# Fitting a helical minibinder to ribonuclease VapC

This site on the ribonuclease VapC from Microbacterium poses a mixed chemical problem. Hydrophobic side chains lie among acidic and basic ones, on a surface assembled from helices, strands and loops. A binder has to cover the greasy parts without stranding polar groups that would otherwise be in water.

The target sequence: MIYLDTSAAAKALIDEDGSDPVRRLFADGTAFISSKLLAVELHAVADRRMISADAAQELLDRVALVALNDGILDEAVSMHSGLRTLDALHLATAVRLKDVVTGILTFDTELADAAARQDIRAVVA

The starting design, a 65-residue minibinder: DAEAEFQELLRAGDPAGLGEFLLSQVERLRAAKGLSRRERRRARAEFARKVRLFQEMTRRRFGPQ

Predicted complex (target, then binder):
């Protein structure tokens, strides 16, 4: 499966540079996994861009969503990633799912670099 | 049982429920590292099968028309 962060999910929601390759992966039935943080973040993106909540939810319905648990939170603290809080939580979730994920799809270079240091390959759409 | 729960989640198309189920399977696979080599291999094979079924469901519902 591919771990999906908010920067990549937003490409599928909006029609901008990088959107076509991401939308292609969704149309091809790629199995995506992410944190439940994505649900909160993508709805916030939709609100800011005046995109319907239904469009955001339709995209979220295609992504397996993992709740934050104590193990993920503890790992986010102990990794000392230097990332912003939400990105650190995405990284910790992806690391927790290392047995399931084959890569991370993100347009955030700091998150991609941090994931590479955890042996999680960045996938470029 | 766990298989029946997984098949119901697939049928319902519940991404949040599938995410929670897959995380629970990852946690079981991590715990299996204390088991025999045979038991670990069986656990990994069952996990891989569930991931493939989730990928197939995704492709069937959202793949090319």
């Amino acid at each position: 499966m591919i771990y999906l962060d908010t920067s990549a999910a937003a490409k599928a929601l909006i029609d901008e540079d990088g959107s076509d390759p991401v939308r292609r992966l969704f149309a091809d039935g790629t199995a995506f996994i992410s944190s439940k943080l994505l649900a909160v973040e993508l709805h916030a993106v939709a609100d800011r861009r005046m995109i319907s909540a239904d469009a955001a939810q339709e995209l979220l319905d295609r992504v397996a969503l993992v709740a934050l648990n104590d193990g993920i939170l503890d790992e986010a603290v102990s990794m000392h990633s230097g990332l912003r809080t939400l990105d650190a939580l995405h990284l910790a979730t992806a690391v927790r799912l290392k047995d399931v994920v084959t890569g991370i799809l993100t347009f955030d270079t700091e998150l991609a670099d941090a994931a590479a240091r955890q042996d999680i390959r960045a996938v470029v759409a | 049982d766990a298989e029946a729960e997984f098949q119901e989640l697939l049928r319902a198309g519940d991404p949040a429920g599938l995410g929670e189920f897959l995380l629970s399977q990852v946690e079981r696979l991590r715990a299996a590292k204390g088991l025999s080599r045979r038991e670990r291999r069986r656990a990994r094979a069952e996990f891989a099968r569930k991931v493939r079924l989730f990928q197939e469901m995704t492709r069937r519902r959202f793949g090319p028309q």

The binder meets the target mainly through its second and third helices. Each variant makes one swap in the working design, the best one so far, and is compared with it. All structures and outcomes here come from computer predictions assessed at the interface, not from measurements.

## 1. p.Gln55Arg

The binder's Gln55, in helix 3, rests against the target's Ala31. What does a longer, positively charged side chain do here?

Result: Predicted binding is about the same, so Gln55 stays. Arginine keeps the Ala31 contact. Elsewhere, contacts with the target's Val66 and Asn69 appear while others with Asp61, Leu65 and Met1 vanish, perhaps cancelling out.

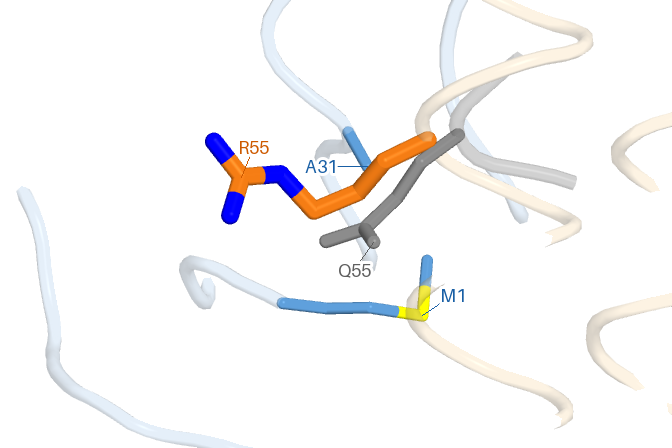
The p.Gln55Arg swap, with the old side chain in gray, the new one in orange and the target's Met1 and Ala31 in blue. Each close-up shows one of several predicted models, with close polar atoms joined by dashes; the text goes by what most predictions agree on, which may be fewer bonds.

## 2. p.Glu27Pro

Glu27, in binder helix 2, forms a salt bridge with the target's Arg96. How does proline fare in its place?

Result: The variant is predicted to bind worse and is set aside. It has no reliable placement on the target. Proline cannot form the salt bridge and tends to disrupt helices, and either could be responsible.

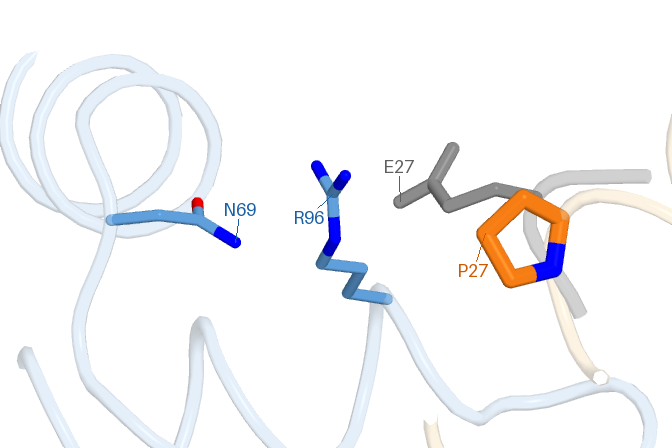
The p.Glu27Pro swap beside the target's Asn69 and Arg96.

## 3. p.Val51Trp

The binder's Val51, in helix 3, lies against the target's Met1. What happens with tryptophan, the largest side chain?

Result: This is a poorer predicted binder, and valine stays. The modelled complex is uncertain, but the indole ring may need more room than the site offers.

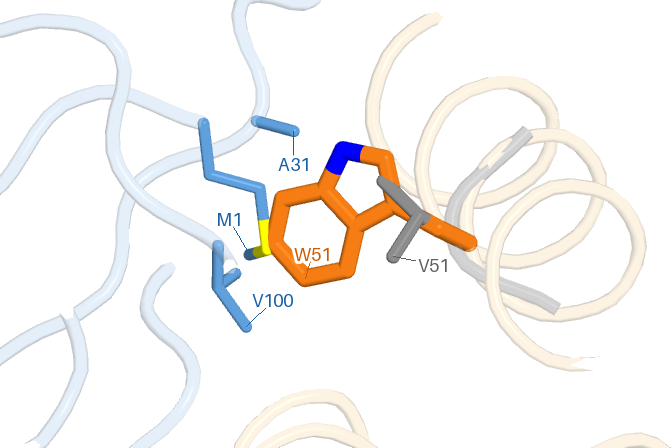
The p.Val51Trp swap laid onto the working design's pose, with the target's Met1, Ala31 and Val100.

## 4. p.Val51Leu

Leucine is just one carbon larger than valine. How does it handle Val51's contact with the target's Met1?

Result: It too is predicted to bind worse and is dropped, again without a dependable structure. Both larger replacements lose ground, which suggests that valine's compact shape matters.

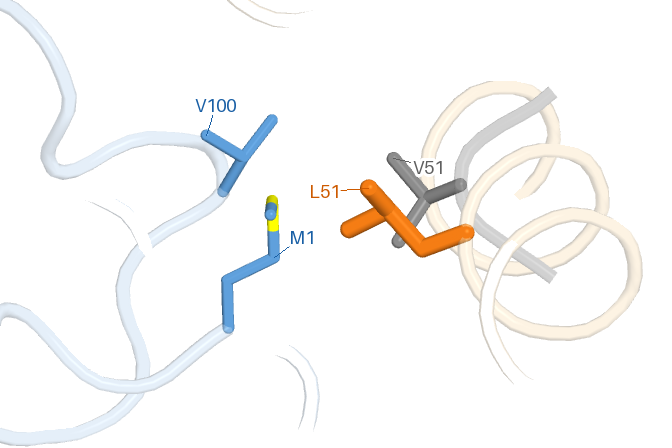
The p.Val51Leu swap near the target's Met1 and Val100.

## 5. p.Gly19Val

Gly19, in binder helix 2, only grazes the target strand at Ala64, Leu65 and Val66. What comes of giving it a hydrophobic side chain?

Result: Predicted binding worsens, so glycine remains. The variant's position is unresolved. The helix may pass too close to the strand to admit a branched side chain.

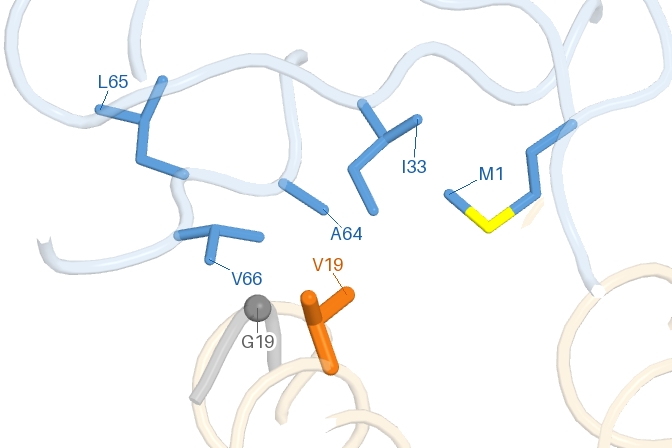
The p.Gly19Val swap with the target's Met1, Ile33, Ala64, Leu65 and Val66.

## 6. p.Glu27Ser

The binder's Glu27 pairs its charge with the target's Arg96. What if a short, neutral serine sits there instead?

Result: Serine makes a poorer predicted binder, with no trustworthy pose, and is not kept. It is gentler on helices than proline, so the missing salt bridge is a plausible cause of both losses.

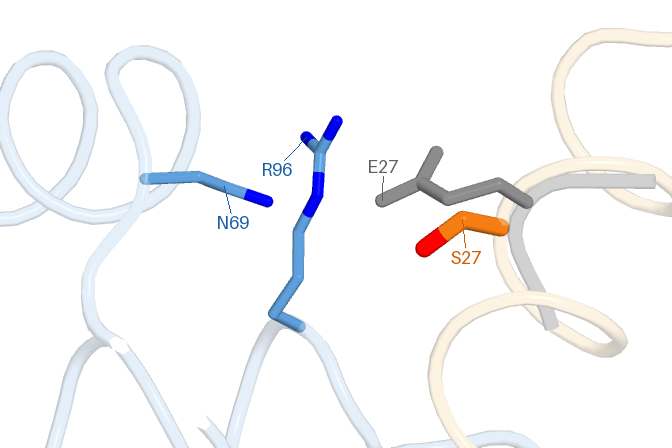
The p.Glu27Ser swap overlaid on the working design's pose, with the target's Asn69 and Arg96.

## 7. p.Pro15Leu

Pro15, at the start of binder helix 2, touches the target's Asp61 and shares a backbone hydrogen bond with its Leu65. What does leucine change?

Result: The variant is predicted to bind far better and becomes the working design. Leu15 lies across the target's Arg62, Val63 and Ala64, and its longer hydrophobic side chain probably covers this stretch more fully.

Shifts elsewhere may contribute. The binder's Glu20 gains contact with the target's Val66, and its Leu22 moves from the target's Met1 to Val100. Binder Thr58 trades packing against target Gly29 for a hydrogen bond to that residue's backbone, while binder Phe54 leaves target Ala31.

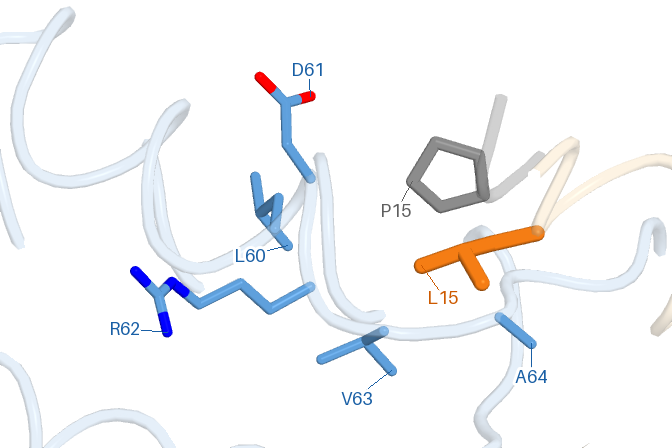
The p.Pro15Leu swap along the target stretch from Leu60 to Ala64.

## 8. p.Gln55Glu

The binder's Gln55 still touches the target's Ala31. What does a negative charge do on nearly the same shape?

Result: This is a far poorer predicted binder, and it is discarded. No reliable complex emerges. Since arginine was tolerated in the starting design, the sign of the charge may be the trouble, on a target surface that already carries Asp28 and Asp99.

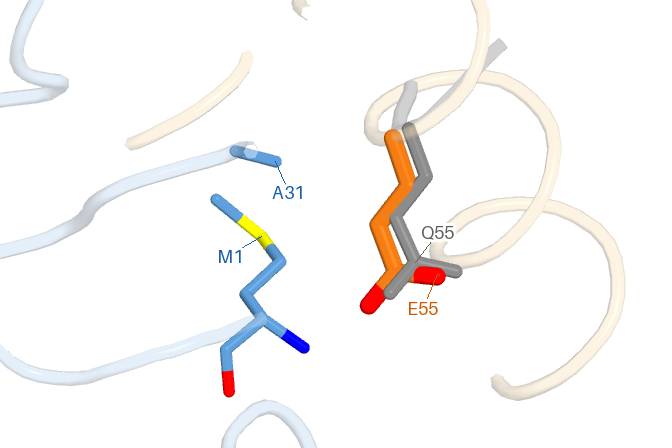
The p.Gln55Glu swap placed on the working design's pose, with the target's Met1 and Ala31.

## 9. p.Gly19Leu

The binder's Gly19 now brushes the target's Ile33, Ala64 and Val66. How does leucine, which branches farther from the backbone than valine, fare?

Result: It is predicted to bind far worse, and Gly19 stays. As with valine, the binder cannot be placed with confidence, consistent with too little space between helix and strand.

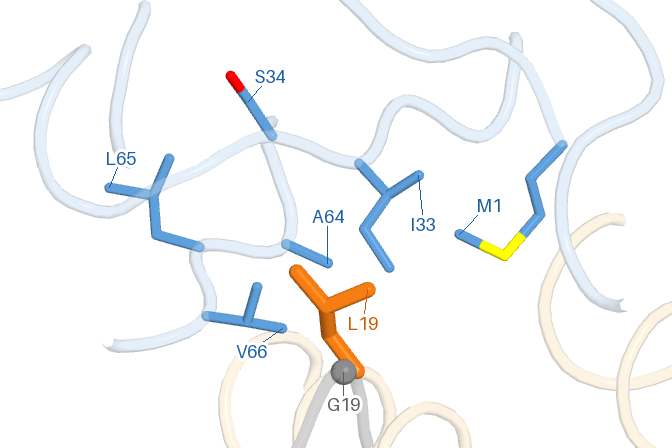
The p.Gly19Leu swap laid onto the working design's pose, with target residues including Ile33, Ala64 and Val66.

## 10. p.Leu22Ala

Leu22, in binder helix 2, presses against the target's Val100. What follows from trimming it to alanine?

Result: Predicted binding is far worse, so leucine is retained. Ala22 makes only glancing contact with the target's Leu97, and the missing carbons probably leave a gap in the hydrophobic packing.

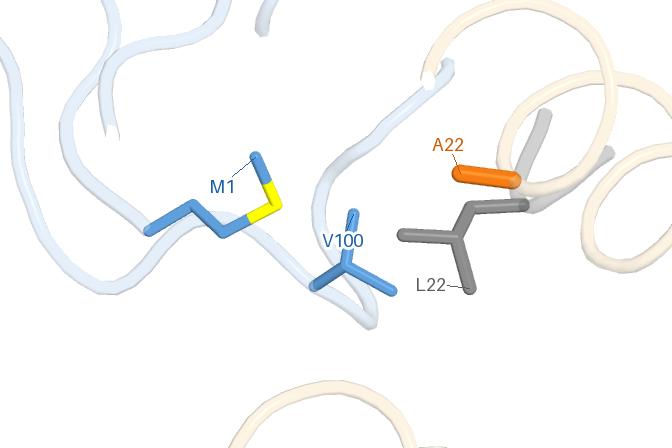
The p.Leu22Ala swap near the target's Met1 and Val100.

## 11. p.Glu20Gln

Glu20, in binder helix 2, touches the target's Val66 and hydrogen-bonds to the backbone of its Ala67. Does the charge matter?

Result: Predicted binding is essentially unchanged, and Glu20 stays. Glutamine gives up the Val66 contact but still bonds to Ala67, suggesting that a neutral polar group can do this job.

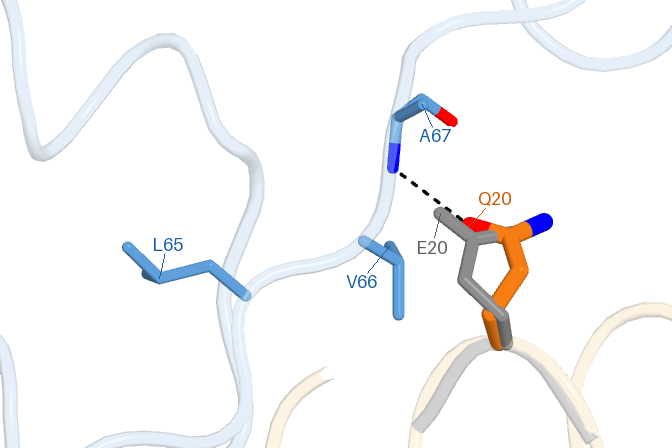
The p.Glu20Gln swap beside the target's Leu65, Val66 and Ala67.

## 12. p.Thr58Leu

Thr58, in binder helix 3, hydrogen-bonds to the backbone of the target's Gly29 and touches its Ala31. How does a purely hydrophobic residue compare?

Result: The variant is a poorer predicted binder and is left behind. Leucine still meets Ala31, but both this position and the binder's Arg59 lose their hydrogen bonds to Gly29. That likely outweighs a new contact between binder Gln55 and target Met1.

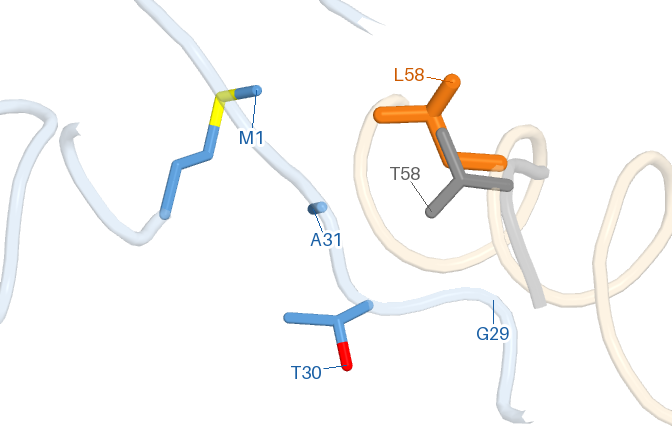
The p.Thr58Leu swap with the target's Met1, Gly29, Thr30 and Ala31.

## 13. p.Arg59Lys

Arg59, in binder helix 3, shares a backbone hydrogen bond with the target's Gly29. What does a different positive side chain do?

Result: The two designs are predicted to bind about equally, so arginine remains. Lysine preserves the bond, as might be expected when only backbone atoms take part.

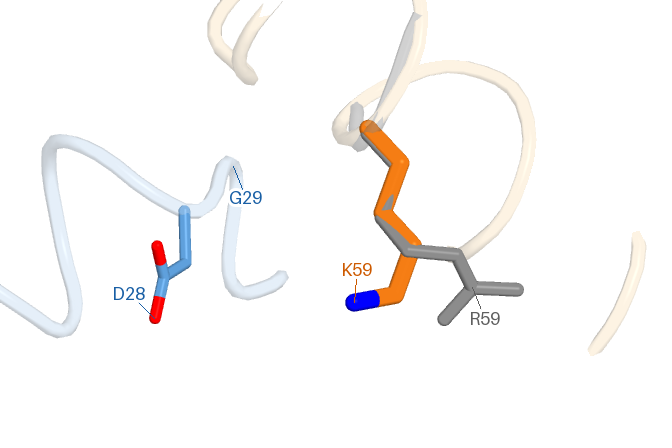
The p.Arg59Lys swap next to the target's Asp28 and Gly29.

## 14. p.Val26Ala

Val26, in binder helix 2, lightly touches the target's Arg96, Asp99 and Val100. What happens when it shrinks?

Result: Alanine gives a better predicted binder and joins Leu15 in the working design. Ala26 still skims Asp99 and Val100, and binder Gln55 gains contact with target Met1. These contacts explain little, though alanine's preference for helices or some relief of crowding could help.

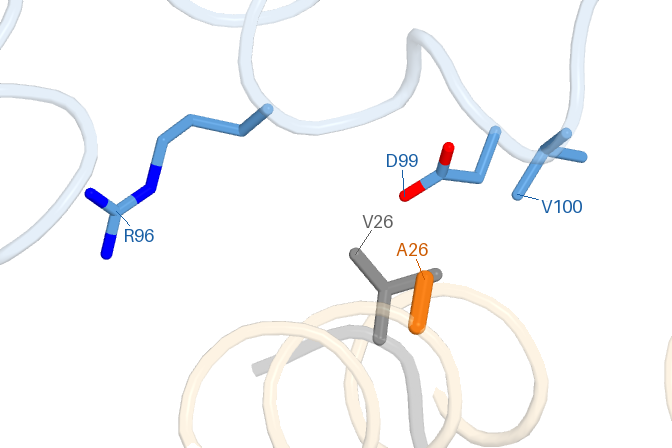
The p.Val26Ala swap facing the target's Arg96, Asp99 and Val100.

## 15. p.Phe47Ile

Phe47, in binder helix 3, sits against the target's Asp99 and Val100. How does isoleucine compare with the aromatic ring?

Result: The variant is predicted to bind better, and the swap is carried forward. Ile47 keeps the Asp99 contact, while the binder's Val51 now reaches Val100. Binder Glu27 gains a hydrogen bond to target Asn69, and binder Arg30 switches its salt bridge from the target's Asp99 to Glu75.

Arg30 also loses its bond to the backbone of target Arg96, and binder Gln55 leaves target Met1. On balance, the smaller side chain may let both helices settle more comfortably.

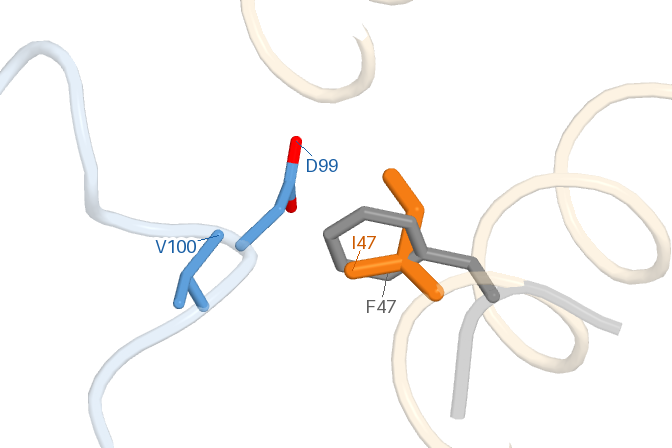
The p.Phe47Ile swap beside the target's Asp99 and Val100.

## 16. p.Ala16Trp

Ala16, in binder helix 2, scarcely reaches the target's Leu65. What does a large aromatic side chain do here?

Result: Predicted binding hardly moves, so alanine stays. Trp16 contacts the target's Lys36, Ala64 and Leu65, and the contacts alone do not explain why this extra packing brings no gain.

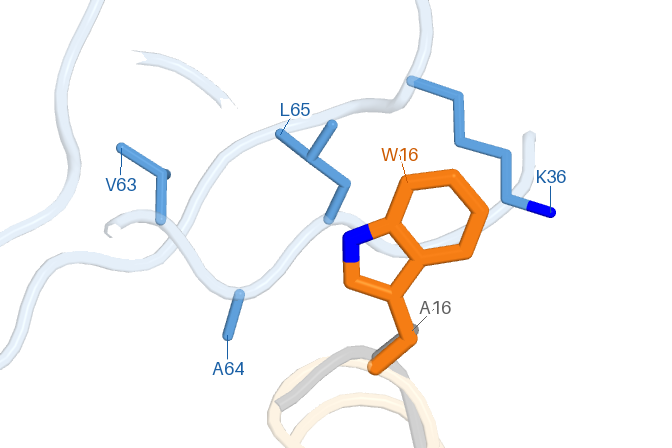
The p.Ala16Trp swap with the target's Lys36, Val63, Ala64 and Leu65.

## 17. p.Thr58Ser

The binder's Thr58 bonds to the backbone of target Gly29 and rests on target Ala31. What if it keeps its hydroxyl but loses its methyl group?

Result: Serine makes a comparable predicted binder, and threonine is retained. Ser58 holds both contacts and adds a bond to the backbone of target Thr30. Binder Phe62 gains a backbone hydrogen bond to target Arg62, while binder Gln55 leaves Ala31. Taken with the leucine variant, this points to the hydroxyl as the useful feature.

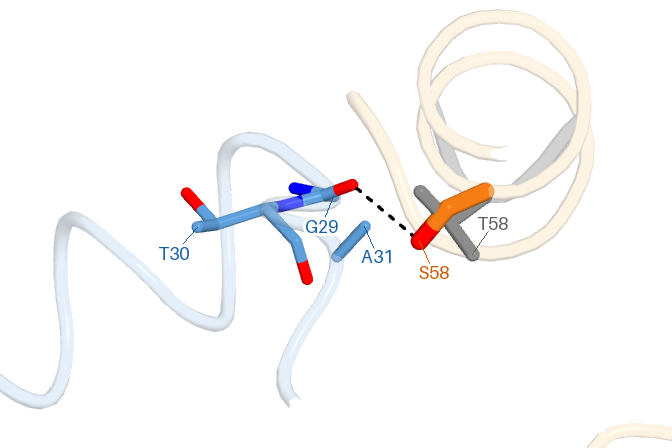
The p.Thr58Ser swap at the target's Gly29, Thr30 and Ala31.

## What this target wants from a binder

The best design carries p.Pro15Leu/p.Val26Ala/p.Phe47Ile. It is predicted to bind far better than the start, and its interface is modelled with confidence.

Its sequence: DAEAEFQELLRAGDLAGLGEFLLSQAERLRAAKGLSRRERRRARAEIARKVRLFQEMTRRRFGPQ

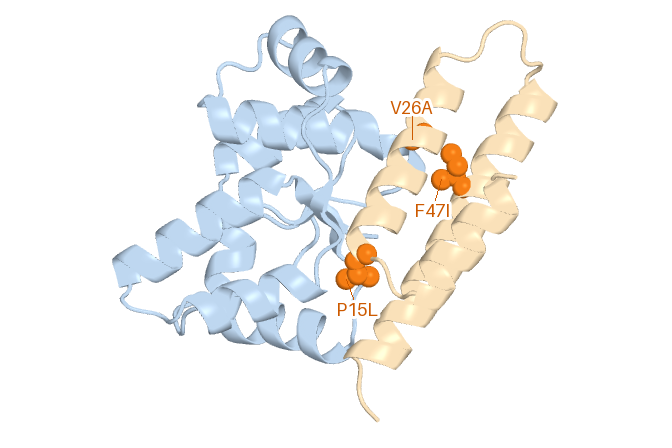
The whole final complex, with the target in pale blue, the binder in pale orange and the side chains that differ from the start as orange spheres.

The predictions favor hydrophobic side chains of carefully matched size. On the binder, that means leucine at 15 against the target's Arg62 and Ala64, leucine at 22 against Val100, and valine at 51 against Met1 and Val100. Alanine is preferred to valine at 26, and isoleucine to phenylalanine at 47. The binder's Leu23 and Phe54 add packing, though no variant tests them.

Among polar binder positions, the predictions favor glutamate at 27, facing the target's Arg96 and Asn69, and a small hydroxyl side chain at 58 for the backbone of target Gly29. There is more freedom at binder positions 16, 20 and 59, where the swaps tried make little difference.

In the binder, the predictions argue against bulk in place of Gly19, enlarging Val51, trimming Leu22, proline or serine at 27, leucine at 58 and a negative charge at 55.